Designing a minibinder for Campylobacter jejuni ribosome-binding factor A

The target is ribosome-binding factor A from Campylobacter jejuni, a protein that helps the small ribosomal subunit mature. Its binding site combines a helix near the C-terminus, where hydrophobic and charged side chains mingle, with neighboring loops, part of a strand and portions of other helices.

Target sequence: MNPSEIKKLRTESILKELIPEALANLDDENLKNLCVVDVECKKGRYDAFVYLDKMFFNVHEQEKILSSLKKASRALQNYCMSEQGWYRCPNFHFKFDDRLEYQNHMDALFEKIKKDKNES

The starting design is a helical minibinder of 90 residues: MSPKERSKELLEEILKEKGLKVSEKELNEYVNAAGMGLNVYMKAHEKIERGEMTPKEVARESIEYVKKRNKNPNLLEAVEAFLELFAKAD

Modelled complex:
Amino acid sequence: MNPSEIKKLRTESILKELIPEALANLDDENLKNLCVVDVECKKGRYDAFVYLDKMFFNVHEQEKILSSLKKASRALQNYCMSEQGWYRCPNFHFKFDDRLEYQNHMDALFEKIKKDKNES
Amino acid sequence: MSPKERSKELLEEILKEKGLKVSEKELNEYVNAAGMGLNVYMKAHEKIERGEMTPKEVARESIEYVKKRNKNPNLLEAVEAFLELFAKAD
Repeated sequence: MNPSEIKKLRTESILKELIPEALANLDDENLKNLCVVDVECKKGRYDAFVYLDKMFFNVHEQEKILSSLKKASRALQNYCMSEQGWYRCPNFHFKFDDRLEYQNHMDALFEKIKKDKNES
Repeated sequence: MSPKERSKELLEEILKEKGLKVSEKELNEYVNAAGMGLNVYMKAHEKIERGEMTPKEVARESIEYVKKRNKNPNLLEAVEAFLELFAKAD
């Protein structure tokens, strides 16, 4: 792995932790509890694709959240730059992750919880 | 019924059992925080399948993630109880 790839992976790891902190700092109920699933830098570190979990959001809510994140993107970048001492932060591109693979298992847990409560 | 609606029903039961009354706005905040904790729990679930962590350990990590983002003690009590239900069922 060359030095450029190491810096990319480190940036991705840092942003996975900083972006949730930046979202909490915005004091927006709909943004502060978003779960960042993954961060993937592209074109070196010029772009960062930020994948969000969609479990609790329908399509309309997802569209509204993405619109709000576009408006907040510069503030989120500024937070990350201030915390890390960076002169430049990647441009953020927010997406909801379609790879929610846990739905069947999660549904089974909800059903078991319901059954256990009814039997107590 | 969506995962959000099911989580809201469970939280309403937990809040009633604990004698905690919340406004509709507060309830939505509790539901969103529980969703965060459940997302973290479900993302880590393969560690349970591999025997690397117990459900209780994963639930503990999940509530710690929520604690970093929310300091309301009543909310945290409710979300912790919510995640414990999943850990016990798992």

Each step makes one or more swaps in the template, meaning the best design so far. All structures and outcomes here reflect how a predictive model sees the interface, and none is a laboratory measurement.

1. Problem: What does N39I do in the binder's second helix? Solution: The swap is expected to enhance affinity. Binder Asn39 rests against target Cys35 and Asp53 and hydrogen bonds to the aspartate. Isoleucine keeps these neighbors without the hydrogen bond, while binder Lys43 gains a salt bridge to target Asp53 and binder Met42 reaches target Leu109. A nonpolar side chain may suit this spot better, with the lysine satisfying the nearby charge. N39I enters the template.

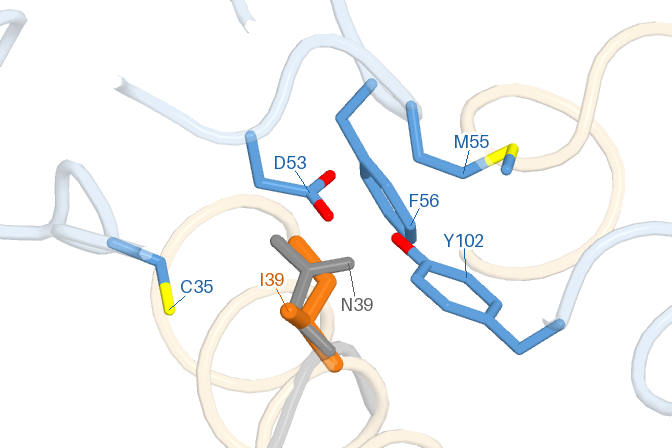
N39I, with the old side chain in gray, the new one in orange, and target Cys35, Asp53, Met55, Phe56 and Tyr102 in blue. Each close-up shows one of several predicted models, with close polar atoms joined by dashes; the text goes by what most predictions agree on, which may be fewer bonds.

2. Problem: How does R69K/A89Q, in the third and fourth helices, compare? Solution: The prediction is about level with the template. Like the arginine, binder Lys69 touches target Ala24, and it adds contact with target Pro20 and a hydrogen bond to the backbone of target Leu34. Binder Gln89 meets target Lys112 and Ile113, as alanine does. Losses elsewhere, including binder Met42's contact with target Leu109, may offset the gains. Neither swap is kept.

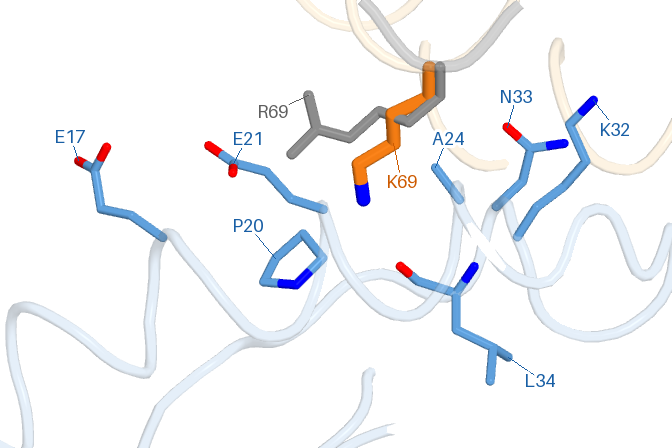
R69K near target Pro20, Ala24 and Leu34.

3. Problem: What follows from G35M/M36T in the second helix? Solution: The pair is computed to be unfavorable. Binder Met35 leans on target Phe56, which glycine only grazes. At binder position 36, threonine trades methionine's packing against target Asn33 for a hydrogen bond to that residue's backbone. Meanwhile, the binder's first helix loses contacts with target Met55, Phe56 and Glu61. Either swap could be responsible, and both are dropped.

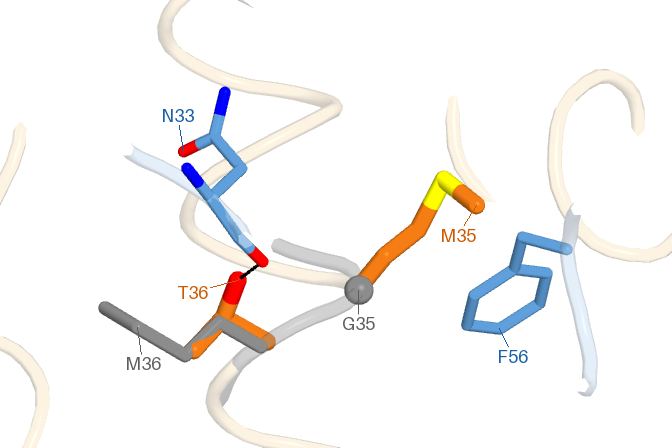
G35M/M36T with target Asn33 and Phe56.

4. Problem: What is the effect of D90P at the binder's C-terminus? Solution: This design comes out behind in the prediction. Binder Asp90 hydrogen bonds to target His105 and lies against target Leu109, whereas proline meets target Asp116 instead. Proline's side chain cannot hydrogen bond and its ring restricts the backbone, either of which could unsettle this end of the interface. The template keeps its aspartate.

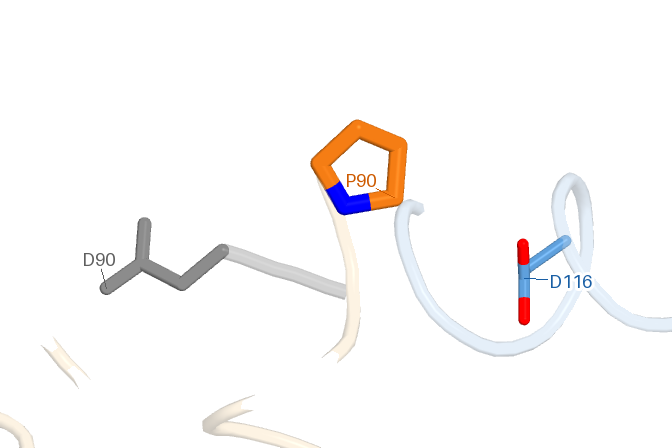
D90P beside target Asp116, with the old binder laid onto the new pose.

5. Problem: How does H45Y fare in the second helix? Solution: Predicted affinity is essentially unchanged. Binder His45 both touches and hydrogen bonds to target His105, and tyrosine preserves the contact without the bond. This suggests that another ring can stand in and that the hydrogen bond is dispensable. The template stays as it is.

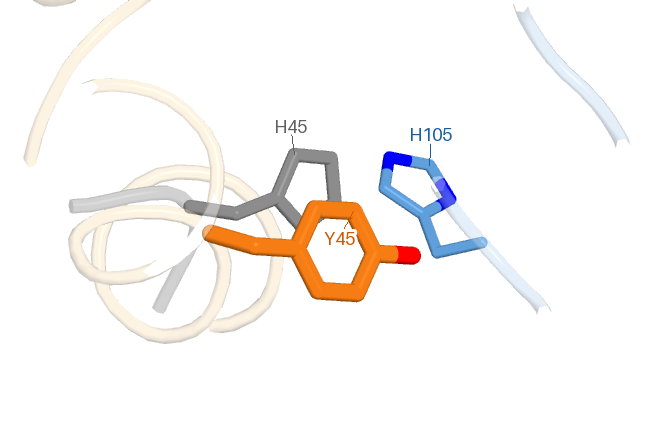
H45Y next to target His105.

6. Problem: What happens with E13Q in the first helix? Solution: The swap is computed to be neutral. Binder Glu13 forms a salt bridge with target Lys117, while uncharged glutamine hardly reaches it. The pairing seems to contribute little, as is common when water competes for surface charges. The swap is set aside.

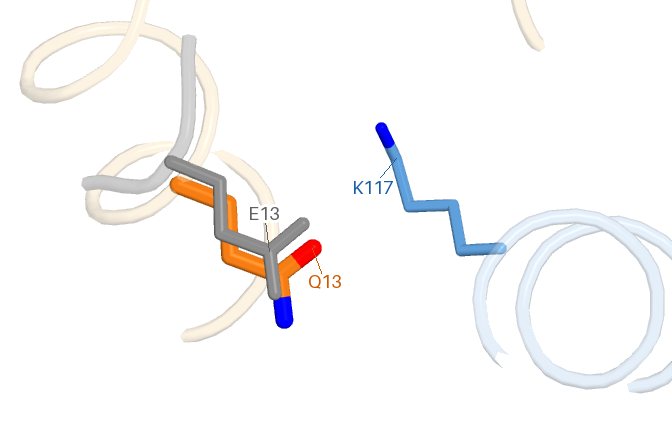
E13Q with target Lys117.

7. Problem: What does H45Q do in the second helix? Solution: It is expected to reduce affinity. Binder Gln45 settles against target Leu109, giving up histidine's packing and hydrogen bond with target His105. Binder Lys43 also loses its salt bridge to target Asp53 and its contact with target Val37. Since tyrosine is tolerated, the cost in this template may come from losing the ring contact or from those wider shifts. The binder retains His45.

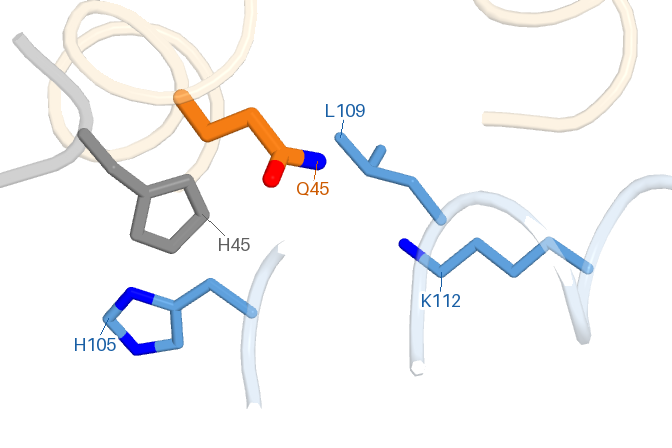
H45Q among target His105, Leu109 and Lys112.

8. Problem: How does N70H, in the loop after the third helix, affect the design? Solution: It comes out slightly ahead in the prediction. Histidine preserves the hydrogen bond from binder Asn70 to target Asn33 and also lies against target Lys32. Elsewhere, binder Ile39 picks up target Phe56. The ring plausibly adds a little contact surface while still serving as a polar partner. N70H joins N39I in the template.

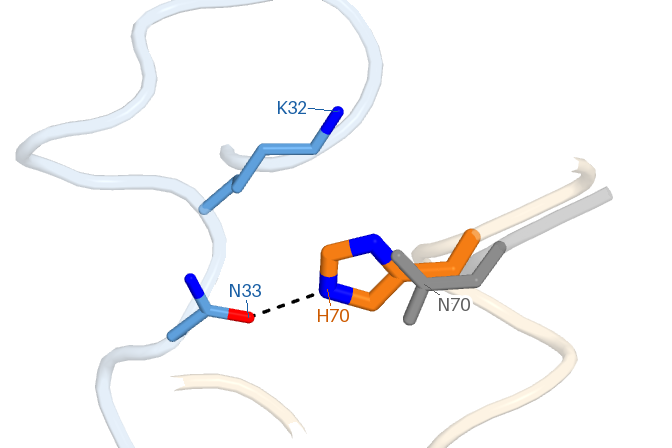
N70H beside target Lys32 and Asn33.

9. Problem: What comes of K4R/R6K in the first helix? Solution: Expected affinity stays about the same. Binder Arg4 remains against target Phe56 and hydrogen bonds to its backbone, but lacks lysine's salt bridge to target Glu61. Binder Lys6 keeps arginine's contact with target Phe110 while switching its salt bridge from target Glu111 to Asp107. Both swaps conserve charge and appear to exchange comparable interactions. Neither is carried forward.

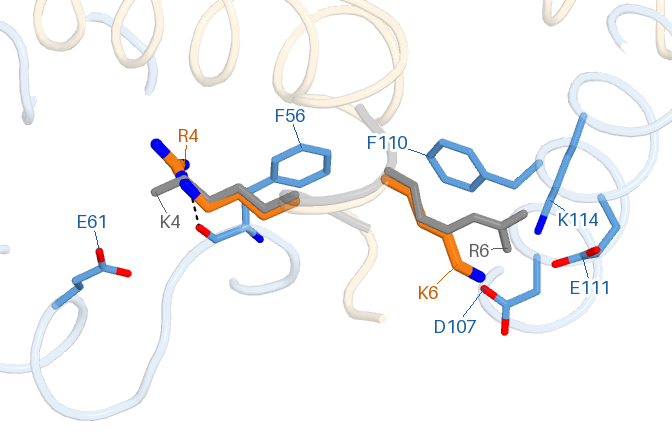
K4R/R6K with target Phe56, Glu61, Asp107, Phe110 and Glu111.

10. Problem: How does H45Y behave now that the template carries N70H? Solution: The prediction again shows no real change. Tyrosine stays against target His105 without histidine's hydrogen bond, and binder Arg6 moves its salt bridge from target Glu111 to Asp107. As in step 5, the two rings look interchangeable, and the template is left alone.

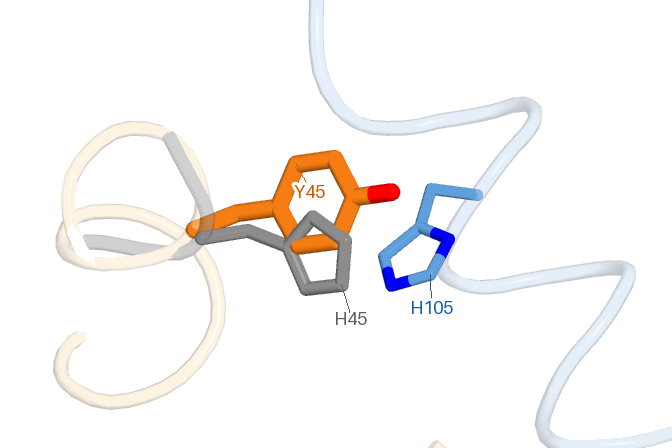
H45Y alongside target His105.

11. Problem: What is the result of F86V in the fourth helix? Solution: This swap is computed to be unfavorable. Binder Phe86 spreads across target Leu109, Phe110 and Ile113, a hydrophobic patch on the C-terminal helix. Valine only brushes target Leu109 and Ile113 and misses Phe110. It is probably too short to cover the patch, and its branched shape is also less suited to a helix. The binder keeps Phe86.

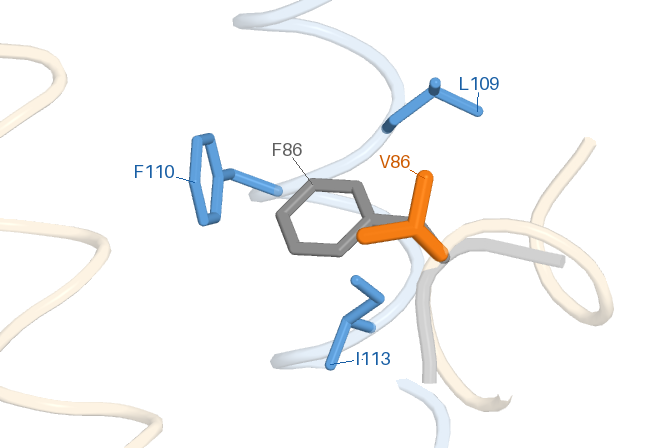
F86V facing target Leu109, Phe110 and Ile113.

12. Problem: Where does R6K/E77K, in the first and fourth helices, leave the design? Solution: It roughly ties with the template in the prediction. Binder Lys6 again holds on to target Phe110 and pairs with target Asp107 in place of Glu111. Binder position 77 has no lasting contact with the target as either glutamate or lysine, which may be why the charge reversal shows no evident effect. The pair is not adopted.

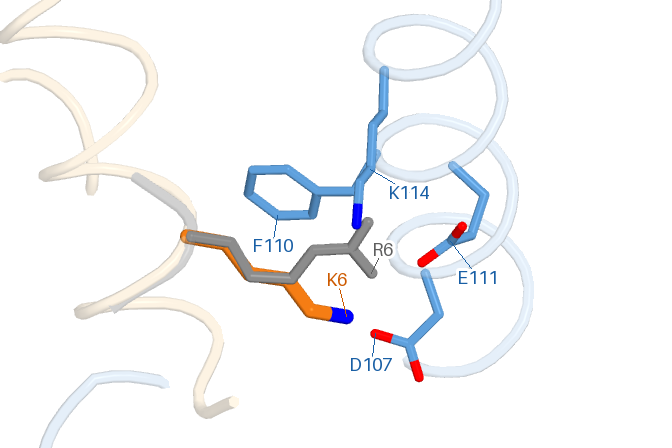
R6K with target Asp107, Phe110, Glu111 and Lys114.

13. Problem: What does M42I change in the second helix? Solution: It is expected to reduce affinity slightly. Binder Met42 nestles among target Tyr102, His105, Met106 and Leu109, and isoleucine reaches all but Leu109. The hydrogen bond between binder Asp90 and target His105 also disappears. Methionine's longer, more flexible chain may follow this surface more closely, and it stays in the template.

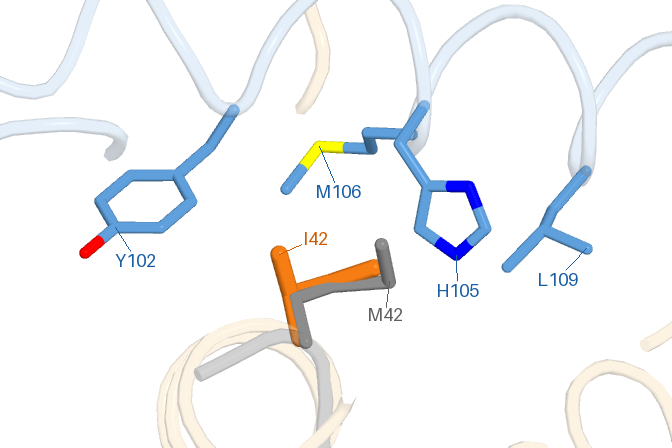
M42I among target Tyr102, His105, Met106 and Leu109.

14. Problem: How does I39F/H45Q fare in the second helix? Solution: The pair is computed to be favorable. Binder Phe39 keeps isoleucine's contacts with target Cys35, Asp53 and Tyr102, leaves target Met55 and Phe56, and gains target Val37. Glutamine at binder position 45 again exchanges target His105 for Leu109, which binder Tyr41 now touches too. Because H45Q alone falls behind in step 7, it is tempting to credit the new aromatic ring. However, that step uses an earlier template and I39F is never tried alone, so the gain belongs to the pair. Both swaps enter the template.

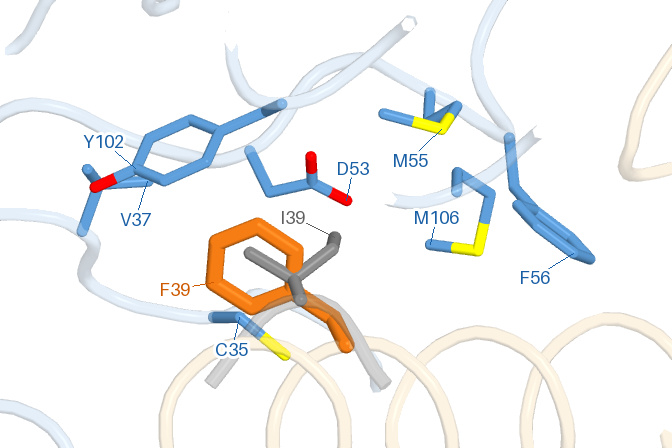
I39F with target Cys35, Val37, Asp53, Met55, Phe56 and Tyr102.

15. Problem: What does R6K do by itself in the first helix? Solution: Modelled affinity holds about steady. Lysine stays against target Phe110 but loses arginine's salt bridge to target Glu111, this time with no replacement. Together with steps 9 and 12, this suggests that no particular salt bridge is needed here. The template keeps its arginine.

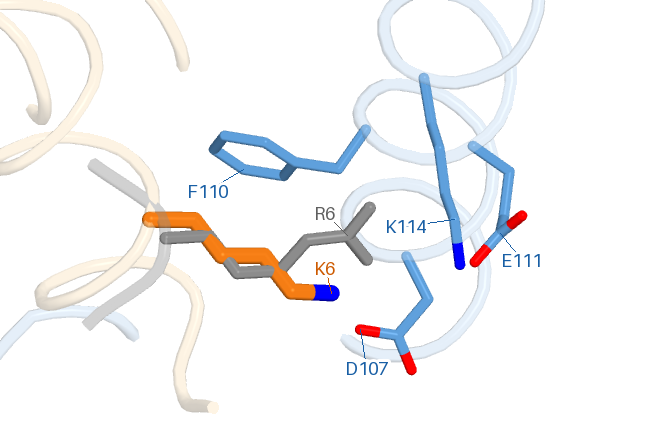
R6K near target Asp107, Phe110, Glu111 and Lys114.

16. Problem: What happens with M36L in the second helix? Solution: The design comes out behind in the prediction. Binder Met36 lies along target Asn33 and Cys35, while leucine makes only glancing contact with them. Both side chains are hydrophobic, so reach and shape are the likelier explanation. That reading also fits the short threonine in step 3, although a second swap clouds that result. M36L is discarded.

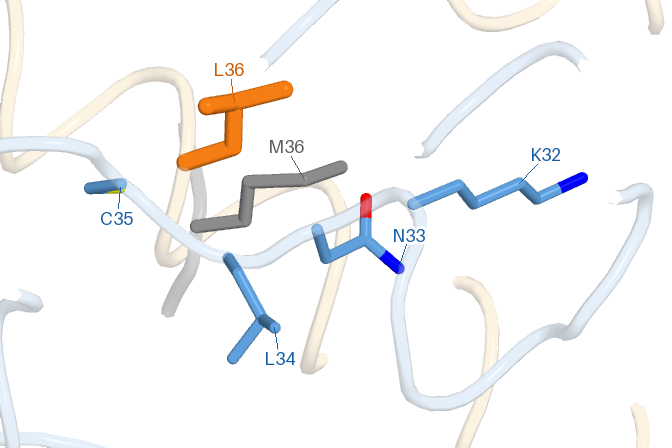
M36L beside target Lys32, Asn33, Leu34 and Cys35.

The best design overall is the template from step 14, which differs from the start by N39F/H45Q/N70H. It comes out far ahead of the starting design in the prediction, with moderate confidence in the modelled interface.

Final sequence: MSPKERSKELLEEILKEKGLKVSEKELNEYVNAAGMGLFVYMKAQEKIERGEMTPKEVARESIEYVKKRHKNPNLLEAVEAFLELFAKAD

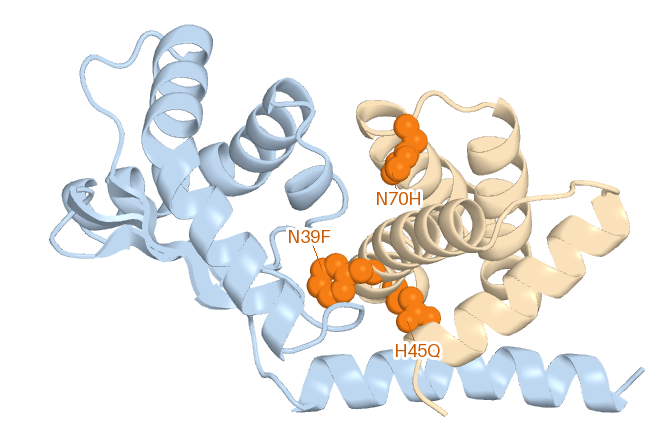
The final complex, with the target in pale blue, the binder in pale orange and the side chains changed by N39F/H45Q/N70H as orange spheres.

So what does this target want from a binder? The predictions favor large hydrophobic side chains along its C-terminal helix. Binder Phe86 covers target Leu109, Phe110 and Ile113, and binder Met42 reaches from target Tyr102 to Leu109, with support from binder Leu10, Leu38 and Tyr41. Nearby, binder Pro3, Lys4, Ser7 and Val31 gather around target Met55 and Phe56.

Around target Cys35 and Asp53, the predictions prefer a nonpolar residue at binder position 39, and the best combination seen is Phe39 with Gln45. By target Lys32 and Asn33, they favor a long, flexible methionine at binder position 36 and, slightly, a histidine at 70 that can both pack and hydrogen bond. The salt bridges from binder positions 6 and 13 appear to matter little.

On the binder, the predictions argue against shorter, branched side chains at 36 and 86, and more mildly at 42. They also disfavor proline at 90, the G35M/M36T pair, and glutamine at 45 introduced alone alongside Ile39.